Mutating an antibody Fv against a desulfoferrodoxin iron-binding domain

The binder covers a stretch of beta sheet, where aliphatic side chains lie among lysine and arginine, and an adjoining loop that displays a phenylalanine. The target is a desulfoferrodoxin ferrous iron-binding domain-containing protein from Bacteroidota. All structures and outcomes here come from computation, with no measured affinity behind them.

Target: MKKIILPFIFLTLFALASKADPAKKVNLIYKSDTLSIEIVHPVKNANDHYIDLIIVLIDDKEFKTYKPKKQTNINAELMKIVIPKLKKGSEIVVKTRCNQFGNKNGSLDVQ

Starting Fv: VH: EVQLLESGGGLVQPGGSLRLSCAASGFTVGKYYMSWVRQAPGKGLEWVSAISAGGGSTYYADSVKGRFTISRDNSKNTLYLQMNSLRAEDTAVYYCAKYYNGEYYWGQGTLVTVSS VL: DIQMTQSPSSLSASVGDRVTITCRASQSDDSFINWYQQKPGKAPKLLIYADFLRHSGVPSRFSGSGSGTDFTLTISSLQPEDFATYYCQQESYSAITTFGQGTKVEIK

Predicted starting complex, target first:
Amino acid sequence: MKKIILPFIFLTLFALASKADPAKKVNLIYKSDTLSIEIVHPVKNANDHYIDLIIVLIDDKEFKTYKPKKQTNINAELMKIVIPKLKKGSEIVVKTRCNQFGNKNGSLDVQ
Amino acid sequence: EVQLLESGGGLVQPGGSLRLSCAASGFTVGKYYMSWVRQAPGKGLEWVSAISAGGGSTYYADSVKGRFTISRDNSKNTLYLQMNSLRAEDTAVYYCAKYYNGEYYWGQGTLVTVSS
Amino acid sequence: DIQMTQSPSSLSASVGDRVTITCRASQSDDSFINWYQQKPGKAPKLLIYADFLRHSGVPSRFSGSGSGTDFTLTISSLQPEDFATYYCQQESYSAITTFGQGTKVEIK
Repeated sequence: MKKIILPFIFLTLFALASKADPAKKVNLIYKSDTLSIEIVHPVKNANDHYIDLIIVLIDDKEFKTYKPKKQTNINAELMKIVIPKLKKGSEIVVKTRCNQFGNKNGSLDVQ
Repeated sequence: EVQLLESGGGLVQPGGSLRLSCAASGFTVGKYYMSWVRQAPGKGLEWVSAISAGGGSTYYADSVKGRFTISRDNSKNTLYLQMNSLRAEDTAVYYCAKYYNGEYYWGQGTLVTVSS
Repeated sequence: DIQMTQSPSSLSASVGDRVTITCRASQSDDSFINWYQQKPGKAPKLLIYADFLRHSGVPSRFSGSGSGTDFTLTISSLQPEDFATYYCQQESYSAITTFGQGTKVEIK
């Protein structure tokens, strides 16, 4: 095995072994009565490794729960939800869970 | 059908070693977060150790760190817990558990008794 | 490690009573609380996951509530089959999980 290839193989193997379980970030935008949710969750296979639970809370009350069976793509779970006429100052919390263990939340105060 | 069967428990003296096995069927061990949870007689549940899906990371409770090692053998579809430097307080029933989609699937447990 | 403090340690109640068990986490992180029922000689059975969601097949008399560091399991009308030990469990994003010490529910 050539020495030049060995450092590359080490970097590749090290990167593959250093994977994320939870989402890295949950980004929320509320505009025109629509909540856009981006759950940043890089995976190798969106059918095997995905966000399996998404809970949307408005002012600490359950609004809606989603149980995806696969991820939108290998980089993120993406969704848009129509939530009419939220008052300025309402708090939106989105709680998320990876099917392979790990939790990550995002929050937003409505402007 | 998901099944988990623990084995390798028994009586051992303080300072001794045991290796617990968890034979899995109905799923591939290496694709799931797997854990060991113990319960001392008459006591509550205590999480002991876990291994991530794909095996990239291992985790240990402070009470066992440095003494116990979790591992798996994908060719035998088996999870292991190597227990060294055993103490009386390690006496418990040890459960193997699989995590997927918010669900824990438990084995029947294997008893480890550490007594002089 | 995060500490989960469960109370009471035990309680006695009659069939039909409302039972409330509480669990307090030492930290308010991105986490979910699960609740388990365990009968002697048996593995724990999941009742409530993700703070308040009822597991499939669990009777509606079981409910979970709470947020932040304080969580509650409620049995609205205790049945004879509900005497057992109940545990809360914290699932964190750090792959570490912690159980409360348990609450033994005795009928009568």

Binder residues are marked HC (heavy chain) or LC (light chain) and numbered sequentially along each chain; unmarked residues are the target's. Each mutant is built on, and compared with, the best design so far.

Mutant 1. HC Gly54→Tyr and HC Ser57→Asn change CDR-H2 positions with no steady target contact, while LC Ala95→Pro changes a CDR-L3 residue grazing target Phe101. Checked in silico, this looks like an upgrade, and all three carry forward. HC Tyr54 brushes Asp48, HC Asn57 brushes Ala17 and Lys19, and LC Pro95 still grazes Phe101. LC Asp30 stops packing on Asn105, but LC Ser92 gains a backbone-to-backbone hydrogen bond with Asn103. Proline may stiffen the loop favorably, though no single mutation can be credited.

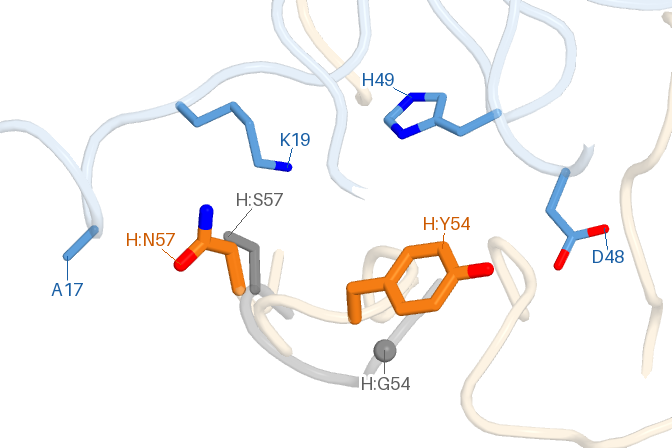
HC Gly54→Tyr and HC Ser57→Asn with target Ala17, Lys19, Asp48 and His49, showing old side chains in gray, new ones in orange and target residues in blue. Throughout, dashed lines are the polar contacts of just the one model drawn; the description keeps to bonds found in a majority of the models.

Mutant 2. HC Tyr32→His, HC Tyr33→Phe and HC Tyr99→Gly replace tyrosines that touch, respectively, nothing steadily, Phe101, and both Gln100 and Phe101. The predicted outcome is a less stable complex. HC Phe33 keeps its packing, but HC Gly99 loses contact, and the backbone bond from HC Asn101 to Asn99 goes, as does LC Tyr93's packing on Pro22. Removing a ring from against the target loop is the likeliest cost.

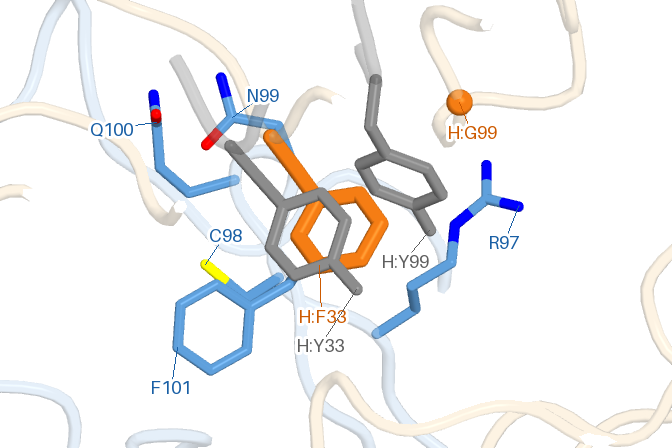
HC Tyr33→Phe and HC Tyr99→Gly with target Arg97 through Phe101.

Mutant 3. LC Ser31→Ile alters a CDR-L1 residue backbone-bonded to Lys95. With it come LC Glu91→Arg, where glutamate packs on Phe101 and backbone-bonds to Asn103, and LC Tyr93→Ser, where the ring lies against Pro22 and Lys104. With these present, predicted binding appears unaffected, so none is kept. Both backbone bonds and the Pro22 contact survive, while these positions let go of Phe101 and Lys104. Gains and losses could be cancelling.

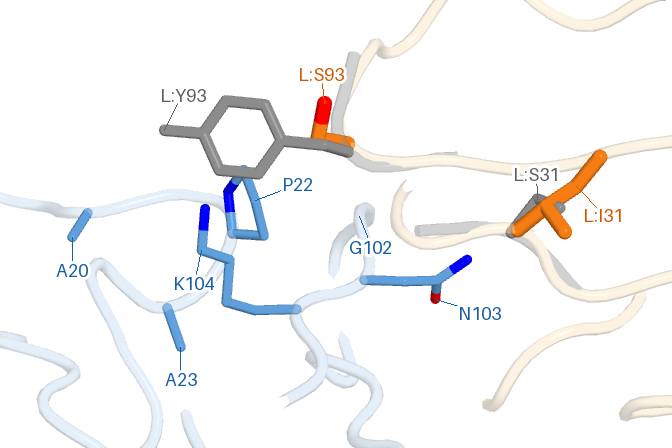
LC Tyr93→Ser and LC Ser31→Ile, with target residues including Pro22, Asn103 and Lys104.

Mutant 4. LC Ser31→Ile now comes alone, at the position backbone-bonded to Lys95. The computed check shows an upgrade, and it carries forward. That bond persists and nothing new appears, so contacts don't explain the gain. In hindsight, its two companions in mutant 3 probably offset it.

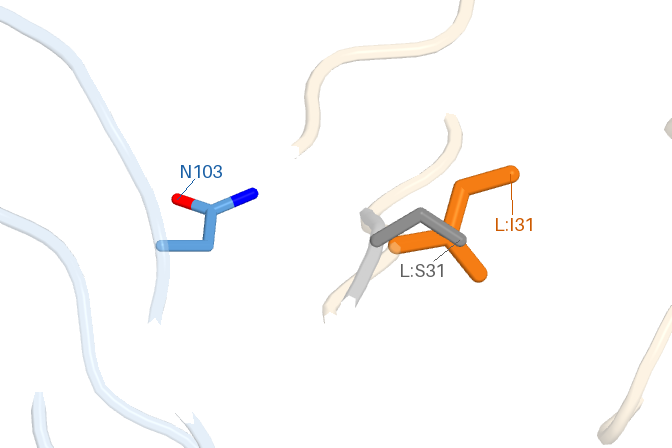
LC Ser31→Ile with target Asn103.

Mutant 5. HC Gly55→Glu adds an acid at a CDR-H2 position without steady contact. The modelled complex is about as stable as before, and the mutation is left out. The glutamate finds no lasting partner either, presumably staying in solvent.

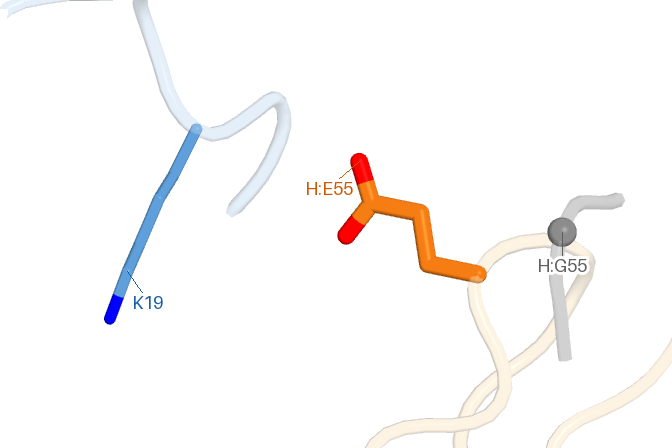
HC Gly55→Glu with target Lys19.

Mutant 6. LC Glu91→Ile replaces a residue whose only steady contact in the current model is its backbone bond to Asn103. With isoleucine present, predicted binding appears diminished. The bond holds and the new side chain packs on Phe101, but LC Phe32 comes off Ile55. That could offset the added hydrophobic contact, although mutant 3 absorbs the same loss.

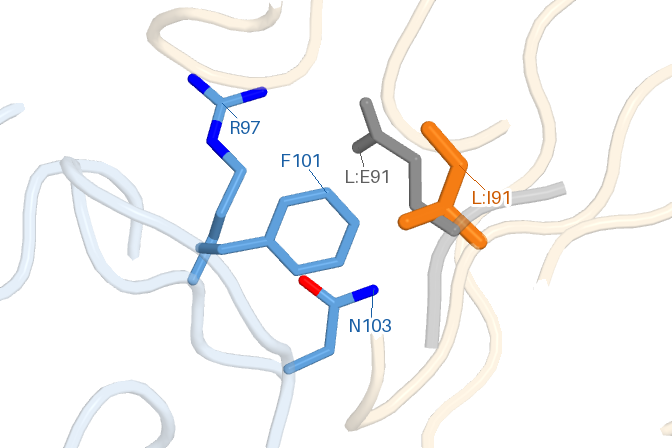
LC Glu91→Ile with target Arg97, Phe101 and Asn103.

Mutant 7. HC Tyr54→Arg removes a ring now resting on Gln100, HC Asn57→Thr changes a residue grazing Lys19, and LC Phe52→Ala trims a CDR-L2 ring covering Ile55, Leu57 and Glu62. In silico, this looks like a downgrade. HC Arg54 forms a salt bridge with Asp48, while the other two touch nothing steadily. An exposed charge pair probably cannot repay the lost aromatic packing.

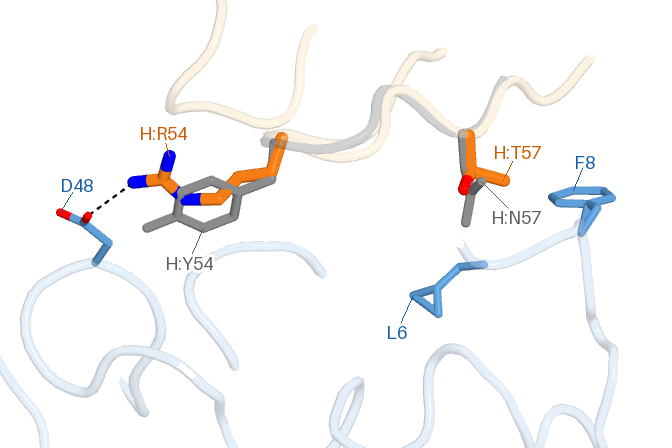
HC Tyr54→Arg and HC Asn57→Thr with target Leu6, Phe8 and Asp48, the old binder laid onto the new pose.

Mutant 8. HC Gly56→Tyr enlarges a noncontacting position, while HC Tyr99→Phe, LC Phe52→Leu and LC Tyr93→Trp swap the rings on Gln100, the Ile55/Leu57/Glu62 patch and Pro22, respectively. The prediction is a greatly destabilized complex. The pose shifts: HC Phe99 moves to Arg97, LC Leu52 keeps only Glu62, LC Trp93 merely skims the target, and HC Tyr56 finds no partner. LC Phe32 also leaves Ile55, suggesting a weakened grip on the sheet's hydrophobic patch.

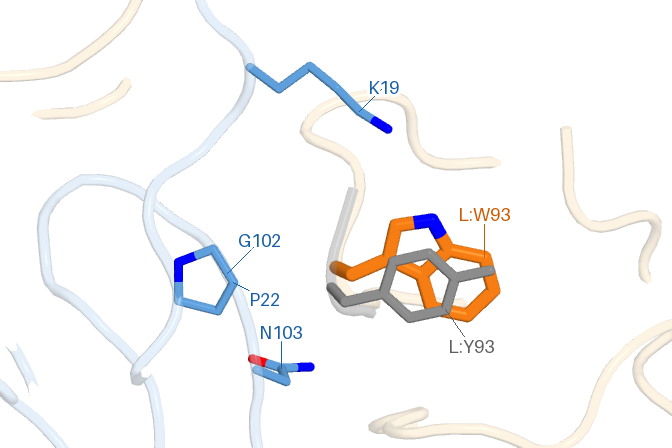
LC Tyr93→Trp with target Lys19, Pro22, Gly102 and Asn103.

Mutant 9. LC Ser92→Thr adds a methyl to the residue whose backbone pairs with Asn103. With it, modelled binding appears essentially unchanged, and serine stays. The pairing holds, with further hydrogen bonding to Asn103, and HC Tyr33 picks up Gln100. A contact made through the backbone plausibly tolerates such a conservative swap.

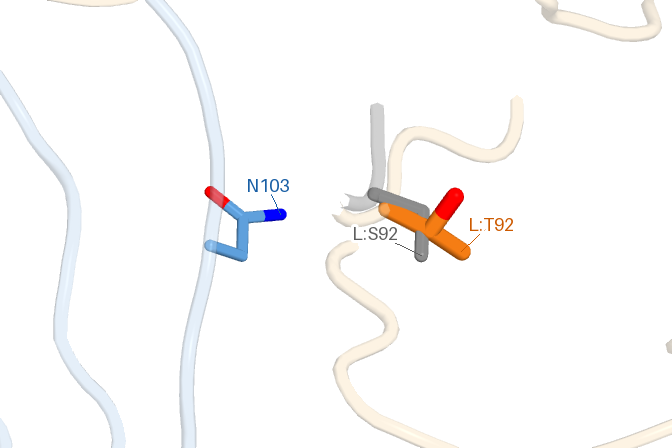
LC Ser92→Thr with target Asn103.

Mutant 10. HC Tyr99→Phe and HC Tyr100→Phe strip hydroxyls from CDR-H3 rings on Gln100 and Asn99. LC Phe32→Leu shrinks the ring spanning Leu53, Ile55, Lys95, Arg97 and Asn103, and LC Phe52→Trp enlarges the one on Ile55, Leu57 and Glu62. Checked computationally, this is a major downgrade. The HC rings move to Phe101 and Asp52, and LC Trp52 keeps its partners while hydrogen bonding to Glu62. LC Leu32 retains only Lys95 and Asn103, making lost sheet coverage my main suspect.

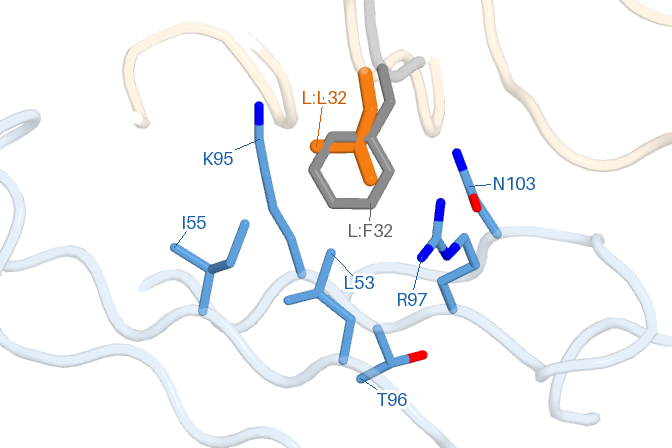
LC Phe32→Leu with target Leu53, Ile55, Lys95, Thr96, Arg97 and Asn103.

Mutant 11. LC Phe32→Trp enlarges that sheet-spanning ring, alongside HC Tyr100→Asn (packed on Asn99), LC Ser92→Gln (paired with Asn103) and LC Tyr93→Leu (against Pro22). The computed outcome is a much less stable complex. LC Trp32 packs broadly and hydrogen bonds to Asn105 but misses Ile55, and LC Leu93 keeps Pro22. HC Asn100 disengages, LC Gln92 loses its pairing, and LC Asp30 releases Asn103 and Lys104. Extra bulk may be prying the light chain off this strand.

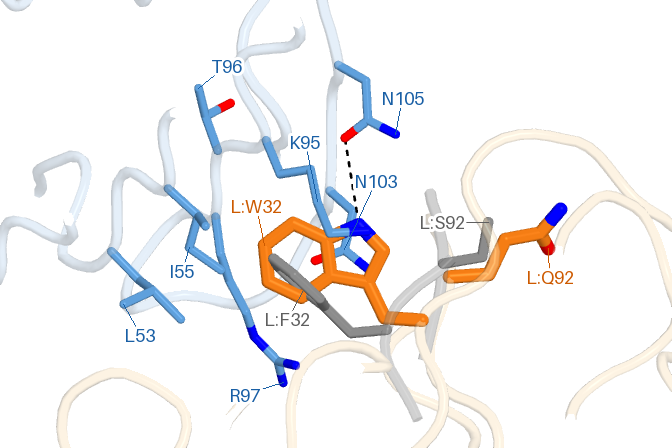
LC Phe32→Trp and LC Ser92→Gln, with target residues including Ile55, Arg97, Asn103 and Asn105.

Mutant 12. HC Gly102→Ile adds bulk where CDR-H3 skims Asp52 and Arg97, LC Phe52→Leu replaces the ring on Ile55, Leu57 and Glu62, and LC Glu91→Lys reverses the charge of a residue backbone-bonded to Asn103. With these, predicted binding appears sharply diminished. No reliable binding geometry emerges, so there are no contacts to read. Crowding at the former glycine is one possibility.

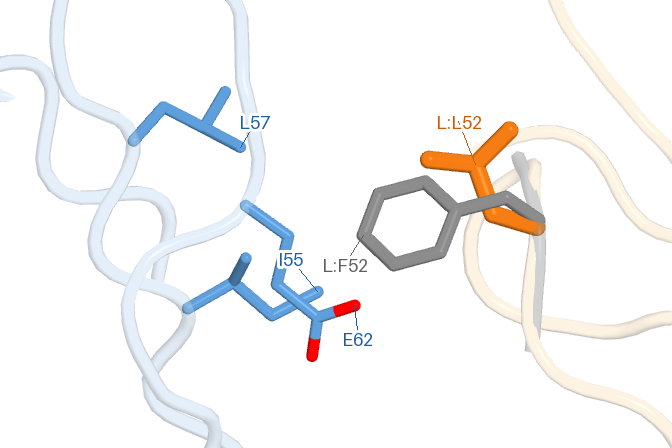
LC Phe52→Leu with target Ile55, Leu57 and Glu62, the mutant laid onto the earlier design's pose.

Mutant 13. HC Tyr33→Phe and LC Pro95→Tyr change residues packed on Phe101, while HC Tyr99→Ile and LC Tyr93→Arg remove rings from Gln100 and Pro22. In silico, it looks like a steep downgrade. HC Phe33 and LC Tyr95 both hold Phe101, the latter adding Ala20, but HC Ile99 loses contact and LC Arg93 only grazes Asn103. LC Ser92's backbone pairing also breaks and LC Phe32 leaves Leu53, hinting at a rearranged light-chain fit.

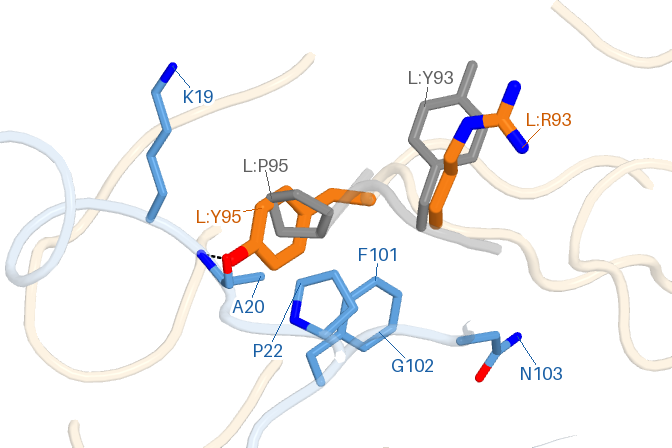
LC Pro95→Tyr and LC Tyr93→Arg, with target residues including Ala20, Pro22, Phe101 and Asn103.

Mutant 14. HC Tyr33→Glu and LC Tyr93→Ala take the rings off Phe101 and Pro22, and HC Asn57→Ile changes the residue grazing Lys19. The trio is predicted to destabilize the complex. Both former tyrosine positions make only glancing contacts, and HC Ile57 brushes Ser18. A carboxylate is probably a poor substitute for a ring beside Phe101.

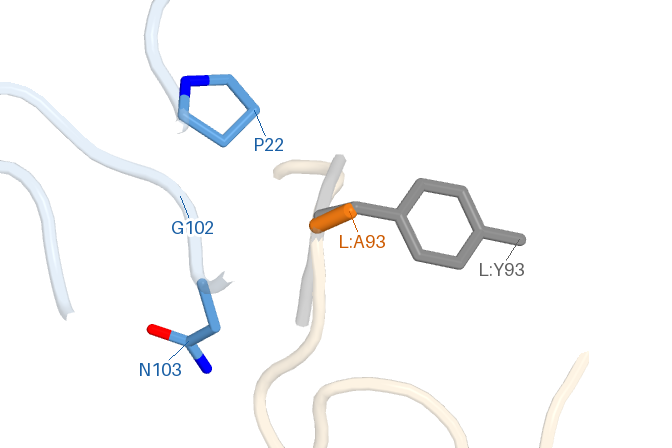
LC Tyr93→Ala with target Pro22, Gly102 and Asn103.

Mutant 15. HC Tyr54→Arg and HC Tyr99→Arg replace rings on Gln100, joined by LC Phe32→Leu over the sheet and LC Ser92→Val at the Asn103 pairing. In their presence, computed binding appears far weaker. The model cannot place the Fv with confidence. Losing aromatic packing from both chains at once is a plausible cause.

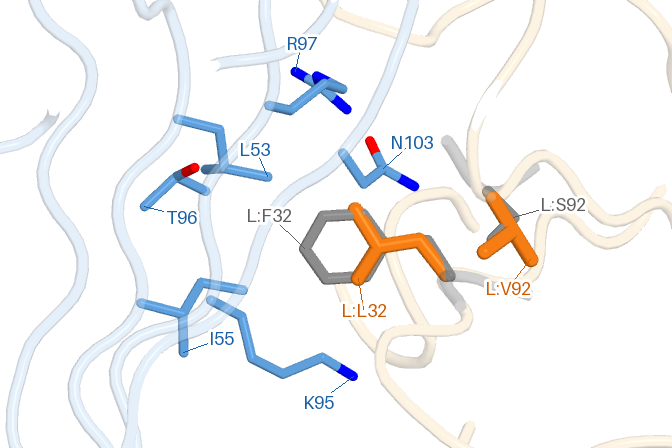
LC Phe32→Leu and LC Ser92→Val, laid onto the earlier design's pose, with target residues including Ile55, Lys95, Arg97 and Asn103.

Mutant 16. LC Phe32→Ile replaces the sheet-spanning ring, LC Asp51→Val removes the acid salt-bridged to Lys95, and LC Ser92→Gly trims the residue paired with Asn103. The computed check shows a large downgrade. LC Gly92 keeps its backbone bond, but LC Ile32 reaches only Asn103, LC Val51 barely meets Lys95, and LC Asp30 releases Asn103. Lys95 loses both its ring cover and its counter-charge, which likely matters.

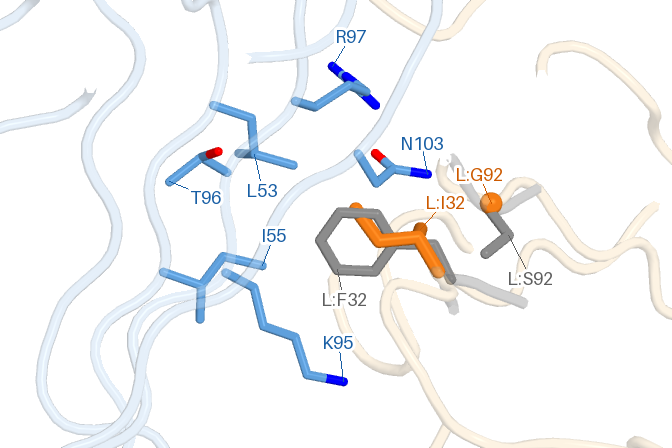
LC Phe32→Ile and LC Ser92→Gly, with target residues including Ile55, Lys95, Arg97 and Asn103.

Mutant 17. HC Gly55→Glu, HC Glu103→Gly and HC Tyr104→Phe change positions lacking steady contact, and LC Glu91→Ile changes the residue backbone-bonded to Asn103. The predicted outcome is a more stable complex, and all four are kept. LC Ile91 keeps that bond and packs on Phe101, which HC Phe104 also grazes. HC Glu55 brushes Ala17 and Ala20, and HC Gly103 stays out of contact. LC Asp30 stops packing on Asn103, and LC Phe52 on Leu57. Since HC Gly55→Glu alone is neutral and LC Glu91→Ile alone is unfavorable, the gain presumably depends on the CDR-H3 mutations, directly or in combination with the others.

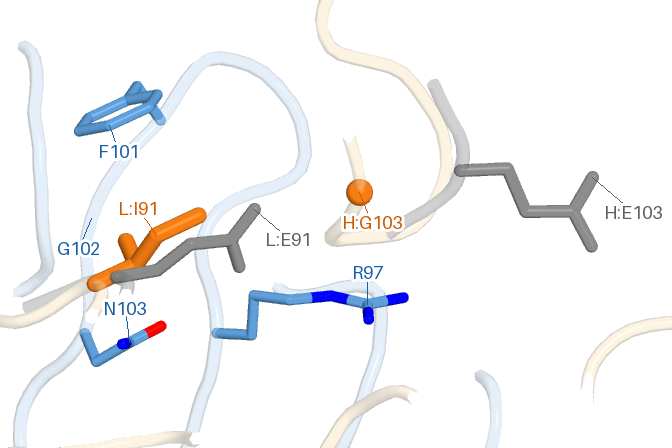
LC Glu91→Ile and HC Glu103→Gly with target Arg97, Phe101, Gly102 and Asn103.

The best design overall is mutant 17, combining its mutations with those of mutants 1 and 4. It is predicted to bind far better than the start, with a confidently modelled interface.

Final Fv: VH: EVQLLESGGGLVQPGGSLRLSCAASGFTVGKYYMSWVRQAPGKGLEWVSAISAYEGNTYYADSVKGRFTISRDNSKNTLYLQMNSLRAEDTAVYYCAKYYNGGFYWGQGTLVTVSS VL: DIQMTQSPSSLSASVGDRVTITCRASQSDDIFINWYQQKPGKAPKLLIYADFLRHSGVPSRFSGSGSGTDFTLTISSLQPEDFATYYCQQISYSPITTFGQGTKVEIK

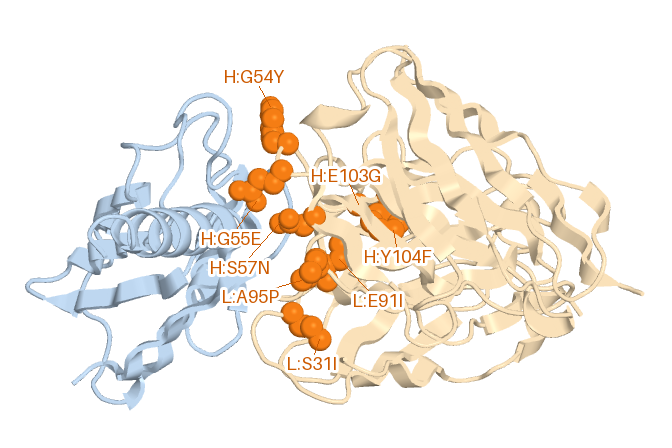
The final complex, with the target pale blue, the binder pale orange and side chains that differ from the start as orange spheres.

So what does this target want? On the sheet, the predictions favor phenylalanine at LC 32, lying across Ile55, Lys95, Arg97 and Asn103, and at LC 52, over Ile55 and Glu62. They favor acids facing the target's lysines, with LC Asp51 at Lys95 and LC Asp30 at Lys104. Around the Gln100/Phe101 loop they favor the rings of HC Tyr33, Tyr54 and Tyr99, with LC Tyr93 on Pro22. Backbone bonds complete the fit: LC Ile31 to Lys95, HC Asn101 to Arg97, and LC 91 and a small LC 92 (serine or threonine) to Asn103.

The predictions argue against replacing LC Phe32, LC Phe52 or HC Tyr99, since every mutant that does so fares worse, although always with other mutations aboard. They also warn against judging a mutation by one new contact: LC Ile91 packs on Phe101 both times it appears, yet is favored only in combination.